We started from a minibinder of 74 residues, modelled against a response regulator receiver domain-containing protein from Methylocapsa palsarum.

Here is the target: MSELREPTERQPEHSPVVLIVDDEPFIRATAEDCLGEAGFDVITATNADNALSVLDARSDVRVVFTDVQMPGTMDGLGLAQKIHERWPRIGVVVTSGRKRPTEASLCDDPFLEKPYSPSTLVREIRESVLRHGKRI

And here is the starting design: MPYGVSKEKYEEYEKIFREVYAEYKEKYGLKLSSKNQAEILMLIAAEPYSPEEAKEFFKRVLAKLLAEQKAAEQ

In silico complex, binder last:
Amino acid sequence: MSELREPTERQPEHSPVVLIVDDEPFIRATAEDCLGEAGFDVITATNADNALSVLDARSDVRVVFTDVQMPGTMDGLGLAQKIHERWPRIGVVVTSGRKRPTEASLCDDPFLEKPYSPSTLVREIRESVLRHGKRI
Amino acid sequence: MPYGVSKEKYEEYEKIFREVYAEYKEKYGLKLSSKNQAEILMLIAAEPYSPEEAKEFFKRVLAKLLAEQKAAEQ
Repeated sequence: MSELREPTERQPEHSPVVLIVDDEPFIRATAEDCLGEAGFDVITATNADNALSVLDARSDVRVVFTDVQMPGTMDGLGLAQKIHERWPRIGVVVTSGRKRPTEASLCDDPFLEKPYSPSTLVREIRESVLRHGKRI
Repeated sequence: MPYGVSKEKYEEYEKIFREVYAEYKEKYGLKLSSKNQAEILMLIAAEPYSPEEAKEFFKRVLAKLLAEQKAAEQ
């Protein structure tokens, strides 16, 4: 008979939810695995329209991790801007195979140049979750 | 190497990866580009995985890639 367990920090109801947006299955699969192993709940989208549909349907997404170069009518910088306009509390982290765009002064989101290590990805996402979750 | 990966560690994981991928390719028809194969090796070789953990990582990722391929092939 024991009531030693204090429910305060042992059983969080919510792992932080991260939405991965990339059109390459390899990138989605590896990022999903790395973030899932680090304790995040992960959902994926293949393009910006799919990502916006996910964000419309869910209220629990904390961070969006998006590639810049994606096919369709909107690239990842356009997606980031739309997210900031419609869901200002959601953190955005951007990744690209190129250096930060020439217009980087117009985008304050964290930027990961490919290739990045799994440890770097996890660290950046954790930092974005902390910024979104408000400091105590 | 961009992540400071030793050649010895890379070669060990390459052997493990080739064995796992050969099974998925032969048994399930998984098609993975040479570029993606090299990328998965570089990512895992930079982490402190044991050989057994690396094998399980490859299986998890290849299974996800196979599921996406089969959905696209319908």

The binder rested on the target through two helices. On its second helix, Asn36, Glu39, Ile40 and Leu43 gathered around the target's Phe26. On its third, Val61 and Leu65 lay against the same target helix, while Arg60, Lys64 and Glu68 formed salt bridges. From the loop between, Glu47 reached the target's Pro118 and Ser119.

All structures and effects described here were computed, not measured, and may not reflect real binding. Each round made one substitution in the parent sequence, meaning the best design so far.

## Round 1: Glu47

Our model estimated that lysine in place of Glu47 greatly diminished binding. The glutamate had packed against the target's Pro118 and hydrogen-bonded to Ser119, including its backbone. Lysine reverses the charge and cannot accept hydrogen bonds, a plausible cause, though the variant could not be placed reliably.

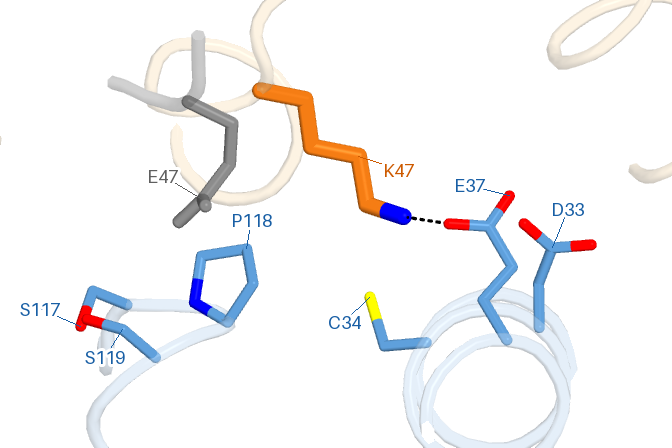
Lysine (orange) in place of Glu47 (gray), with target residues in blue, including Glu37, Pro118 and Ser119. In every panel, a dashed line is a polar contact in that particular model; some don't hold up in repeat predictions, and the text doesn't count them.

## Round 2: Glu47

Bearing leucine in place of Glu47, the binder was predicted to bind less strongly. Its position was uncertain, but a hydrocarbon side chain could not have kept the hydrogen bonds to the target's Ser119.

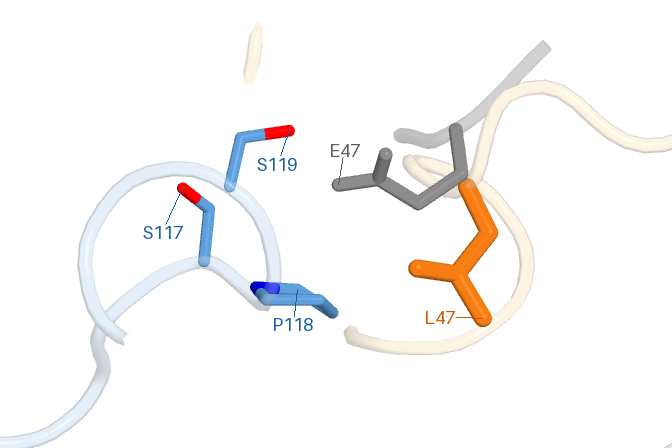
Leucine in place of Glu47, overlaid on the parent's pose, with target Ser117, Pro118 and Ser119.

## Round 3: Leu43

The binder bearing tryptophan in place of Leu43 was expected to engage the target about as tightly as the parent sequence did. Leucine had touched the target's Phe26 and Thr30. The larger ring kept Thr30, lost Phe26, and reached Cys34, Tyr116 and Pro118. Gains and losses apparently cancelled, and leucine stayed.

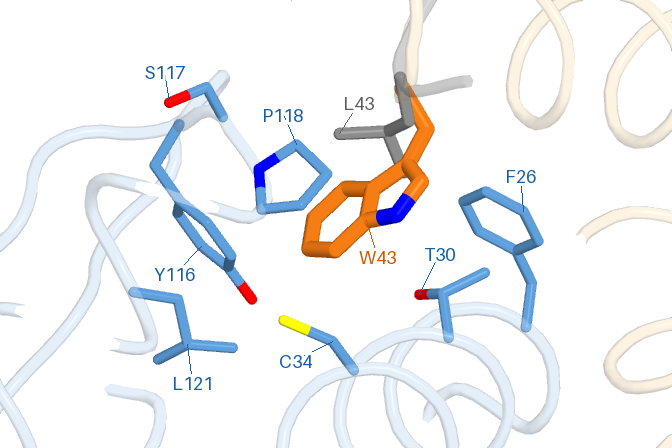
Tryptophan in place of Leu43, with target residues including Phe26, Thr30, Cys34, Tyr116 and Pro118.

## Round 4: Glu47

By our model's estimate, methionine in place of Glu47 diminished binding. No dependable structure emerged. Methionine is long and flexible like glutamate, so reach without a polar tip was probably insufficient beside the target's Ser119.

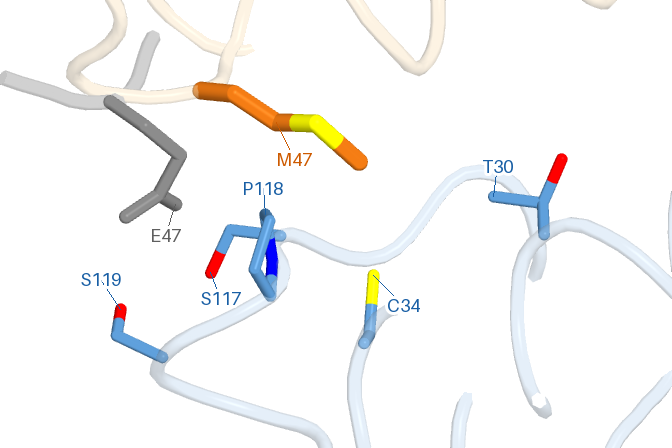
Methionine in place of Glu47, with target residues including Pro118 and Ser119.

## Round 5: Arg60

With histidine in place of Arg60, the binder was predicted to bind far less strongly. Arginine had formed salt bridges with the target's Asp33 and Glu37. Histidine, shorter and mostly uncharged, presumably could not replace them, although its own contacts remained unclear.

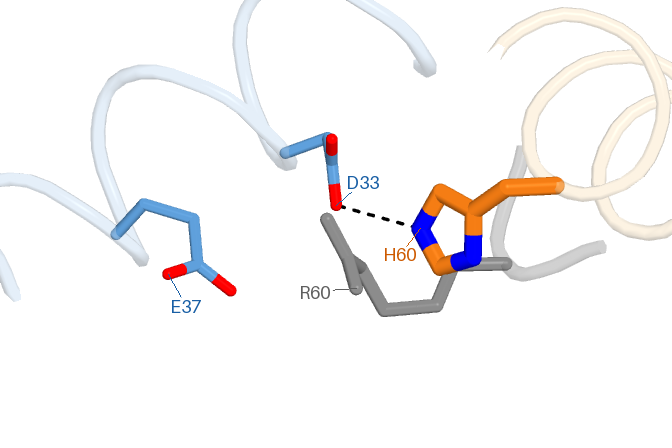
Histidine in place of Arg60, with target Asp33 and Glu37.

## Round 6: Val61

The binder carrying threonine in place of Val61 was modelled as engaging much less tightly than the parent sequence. Valine had nestled against the target's Thr30 and Asp33, whereas the variant found no convincing fit. Threonine has nearly the same shape but swaps a methyl for a hydroxyl, which may have been costly to bury.

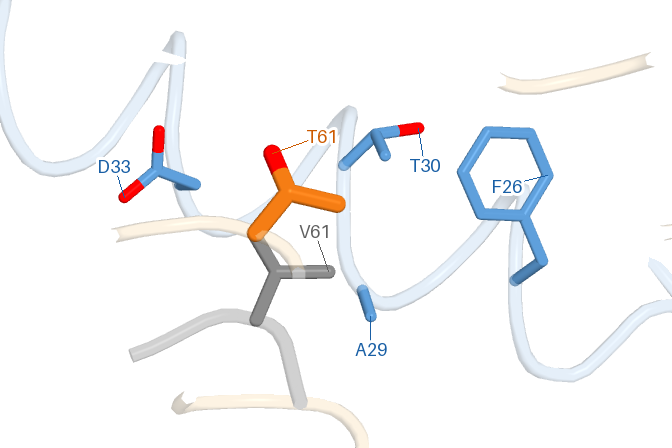
Threonine in place of Val61, with target Phe26, Ala29, Thr30 and Asp33.

## Round 7: Phe57

Our model estimated that tyrosine in place of Phe57 sharply diminished binding. This third-helix phenylalanine had only grazed the target's Asp33, and the variant's placement was unreliable, so the contacts did not explain the loss. Perhaps the added hydroxyl disturbed the binder's own packing.

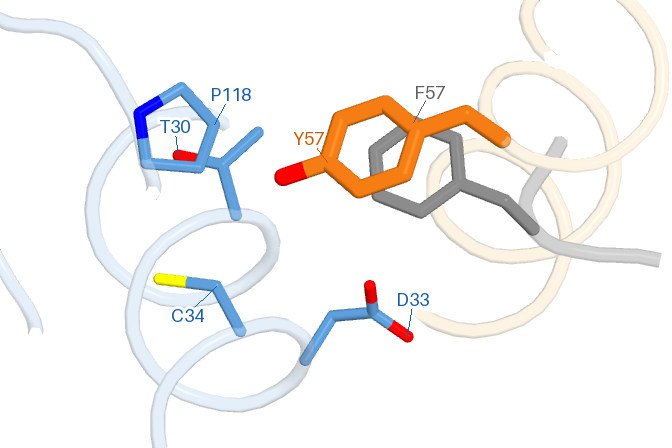
Tyrosine in place of Phe57, with target Thr30, Asp33, Cys34 and Pro118.

## Round 8: Glu47

Bearing asparagine in place of Glu47, the binder was expected to bind far less strongly. Asparagine can form hydrogen bonds, but it is neutral and shorter, and may have fallen short of the target's Ser119. The complex was too uncertain to check.

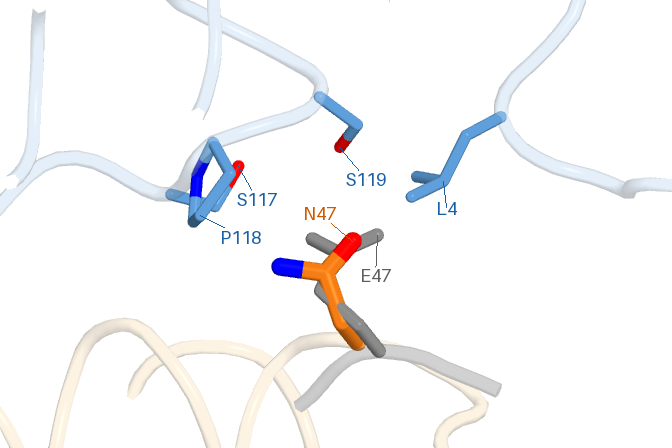
Asparagine in place of Glu47, with target Leu4, Ser117, Pro118 and Ser119.

## Round 9: Glu47

The binder with aspartate in place of Glu47 was predicted to engage far less tightly than the parent sequence. Again, no trustworthy arrangement appeared. Aspartate keeps the charge but is one carbon shorter, suggesting that the carboxylate needed glutamate's length to meet the target's Ser119.

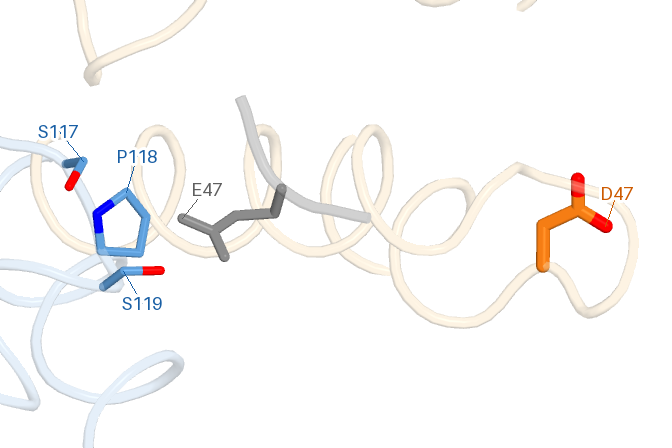
Aspartate in place of Glu47, overlaid on the parent's pose, with target Ser117, Pro118 and Ser119.

## Round 10: Glu47

Our model indicated that phenylalanine in place of Glu47 diminished binding. The ring could not reproduce the hydrogen bonds, and its position was unresolved. Like leucine and methionine, it cost less than the polar replacements, possibly because nonpolar groups could still lean on the target's Pro118.

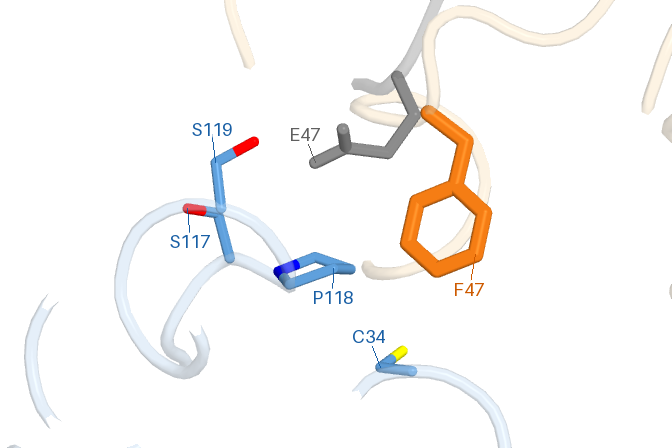
Phenylalanine in place of Glu47, overlaid on the parent's pose, with target Cys34, Ser117, Pro118 and Ser119.

## Round 11: Leu43

With alanine in place of Leu43, the binder was computed to bind less strongly. It had no well-defined placement, but a lone methyl probably could not fill leucine's space against the target's Phe26 and Thr30. A need for bulk would also fit the tolerance for tryptophan.

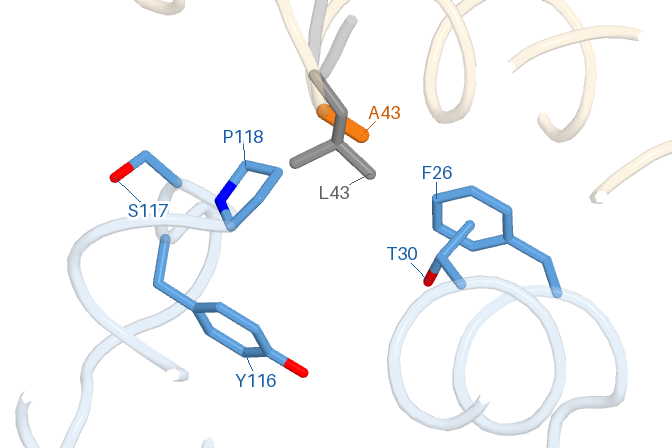
Alanine in place of Leu43, with target residues including Phe26, Thr30 and Pro118.

## Round 12: Ile40

The binder bearing leucine in place of Ile40 was predicted to engage far more tightly than the parent sequence. Both residues lay against the target's Phe26, so contact partners alone did not explain the gain. Moving the branch away from the backbone may have suited the helix or fitted the ring better. This variant became the parent sequence.

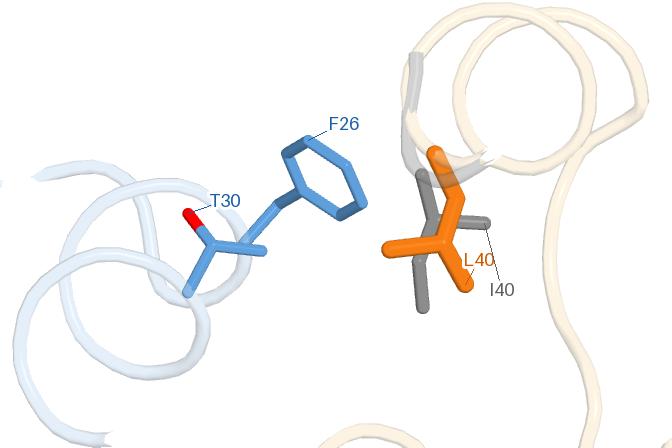
Leucine in place of Ile40, with target Phe26 and Thr30.

## Round 13: Val61

Our model estimated that tryptophan in place of Val61 greatly diminished binding. The complex could not be modelled with confidence, and the space beside the target's Thr30 and Asp33 was probably too tight. Together with threonine, this suggested a site for something small and nonpolar.

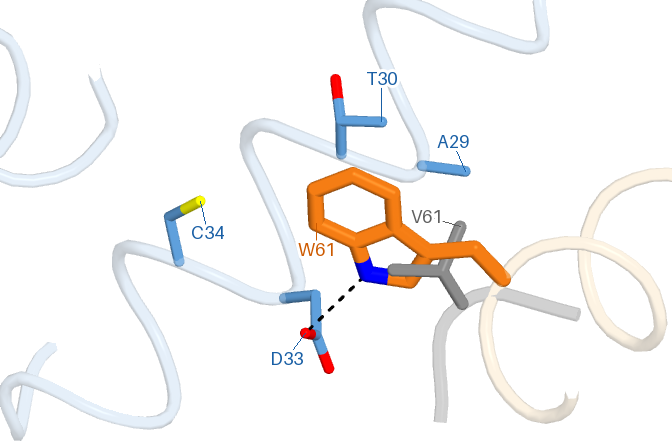
Tryptophan in place of Val61, with target Ala29, Thr30, Asp33 and Cys34.

## Round 14: Leu40

Bearing asparagine in place of Leu40, the binder was expected to bind less strongly. Residue 40 left the target's Phe26 and merely brushed Pro115 as the binder shifted. Binder residues Asn36 and Glu39 also lost Phe26, and Leu43 lost target Thr30. Instead, the binder's Leu32 and Leu41 met Phe26, and its Gln37 met target Glu24. A nonpolar residue here seemed to anchor the arrangement, and Leu40 stayed.

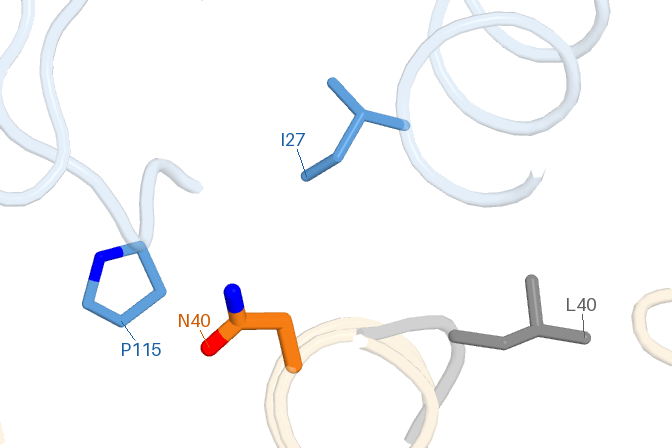
Asparagine in place of Leu40, with the parent overlaid on the new pose beside target Ile27 and Pro115.

## Round 15: Glu68

The binder carrying tryptophan in place of Glu68 was modelled as engaging less tightly than the parent sequence. Glutamate had touched the target's Pro25 and formed a salt bridge with Arg28. Tryptophan rested against both, but that packing apparently did not repay the lost charge pairing.

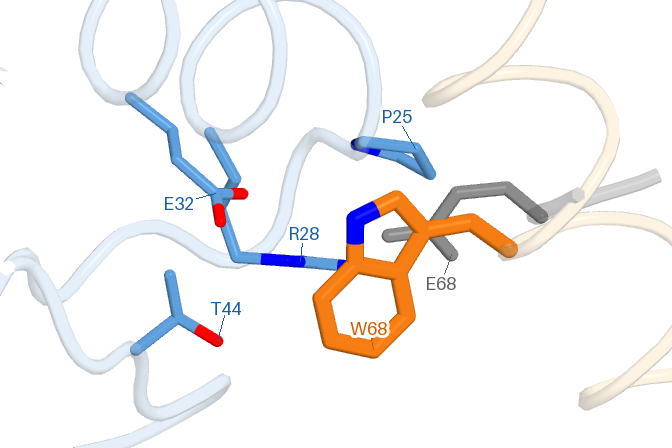
Tryptophan in place of Glu68, with target residues including Pro25 and Arg28.

## Round 16: Glu39

Our model estimated that arginine in place of Glu39 greatly boosted binding. Arginine kept glutamate's contact with the target's Phe26 and added a salt bridge to Glu24, in a target loop. Turning a possible repulsion into an attraction likely explained the gain, and the substitution was kept.

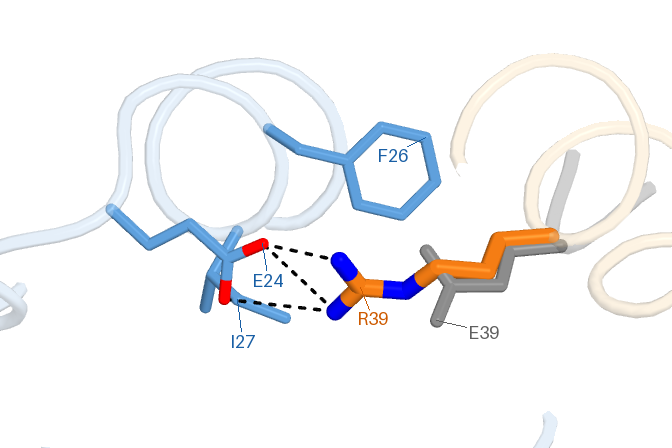
Arginine in place of Glu39, with target Glu24, Phe26 and Ile27.

## The design and its lessons

The best design carried leucine in place of Ile40 and arginine in place of Glu39. It was predicted to bind far more strongly than the starting design, with a confidently modelled interface.

Here is its sequence: MPYGVSKEKYEEYEKIFREVYAEYKEKYGLKLSSKNQARLLMLIAAEPYSPEEAKEFFKRVLAKLLAEQKAAEQ

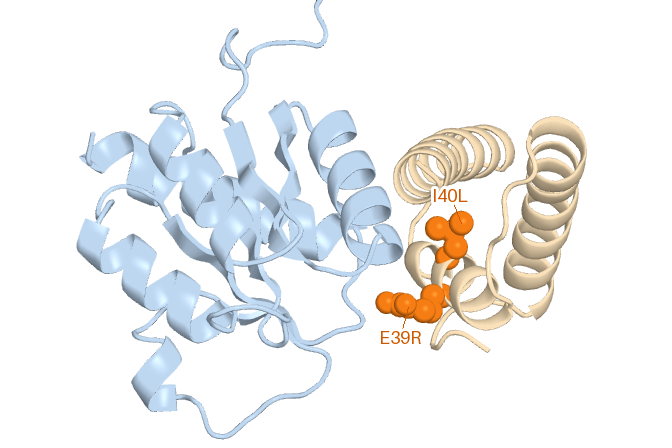
The final complex, with the target pale blue, the binder pale orange, and the substituted Arg39 and Leu40 side chains as orange spheres.

So what did this target want from a binder? Around its Phe26 and Thr30, the predictions favored well-fitted nonpolar side chains: leucine at binder position 40, something at least as bulky at 43, and a small valine at 61. The binder's Asn36 and Leu65 also lined this patch but were never varied.

Around that core, they favored complementary charges, with binder Arg39 facing target Glu24, Arg60 facing Asp33 and Glu37, and Glu68 facing Arg28. The binder's Lys64, also untested, paired with Asp33. At binder position 47, glutamate outdid every replacement tried, probably by combining reach with hydrogen bonding to the target's Ser119.

The predictions argued against giving up those charged side chains, putting polar groups at 40 or 61, shrinking 43, crowding 61, or adding a hydroxyl to the binder's Phe57.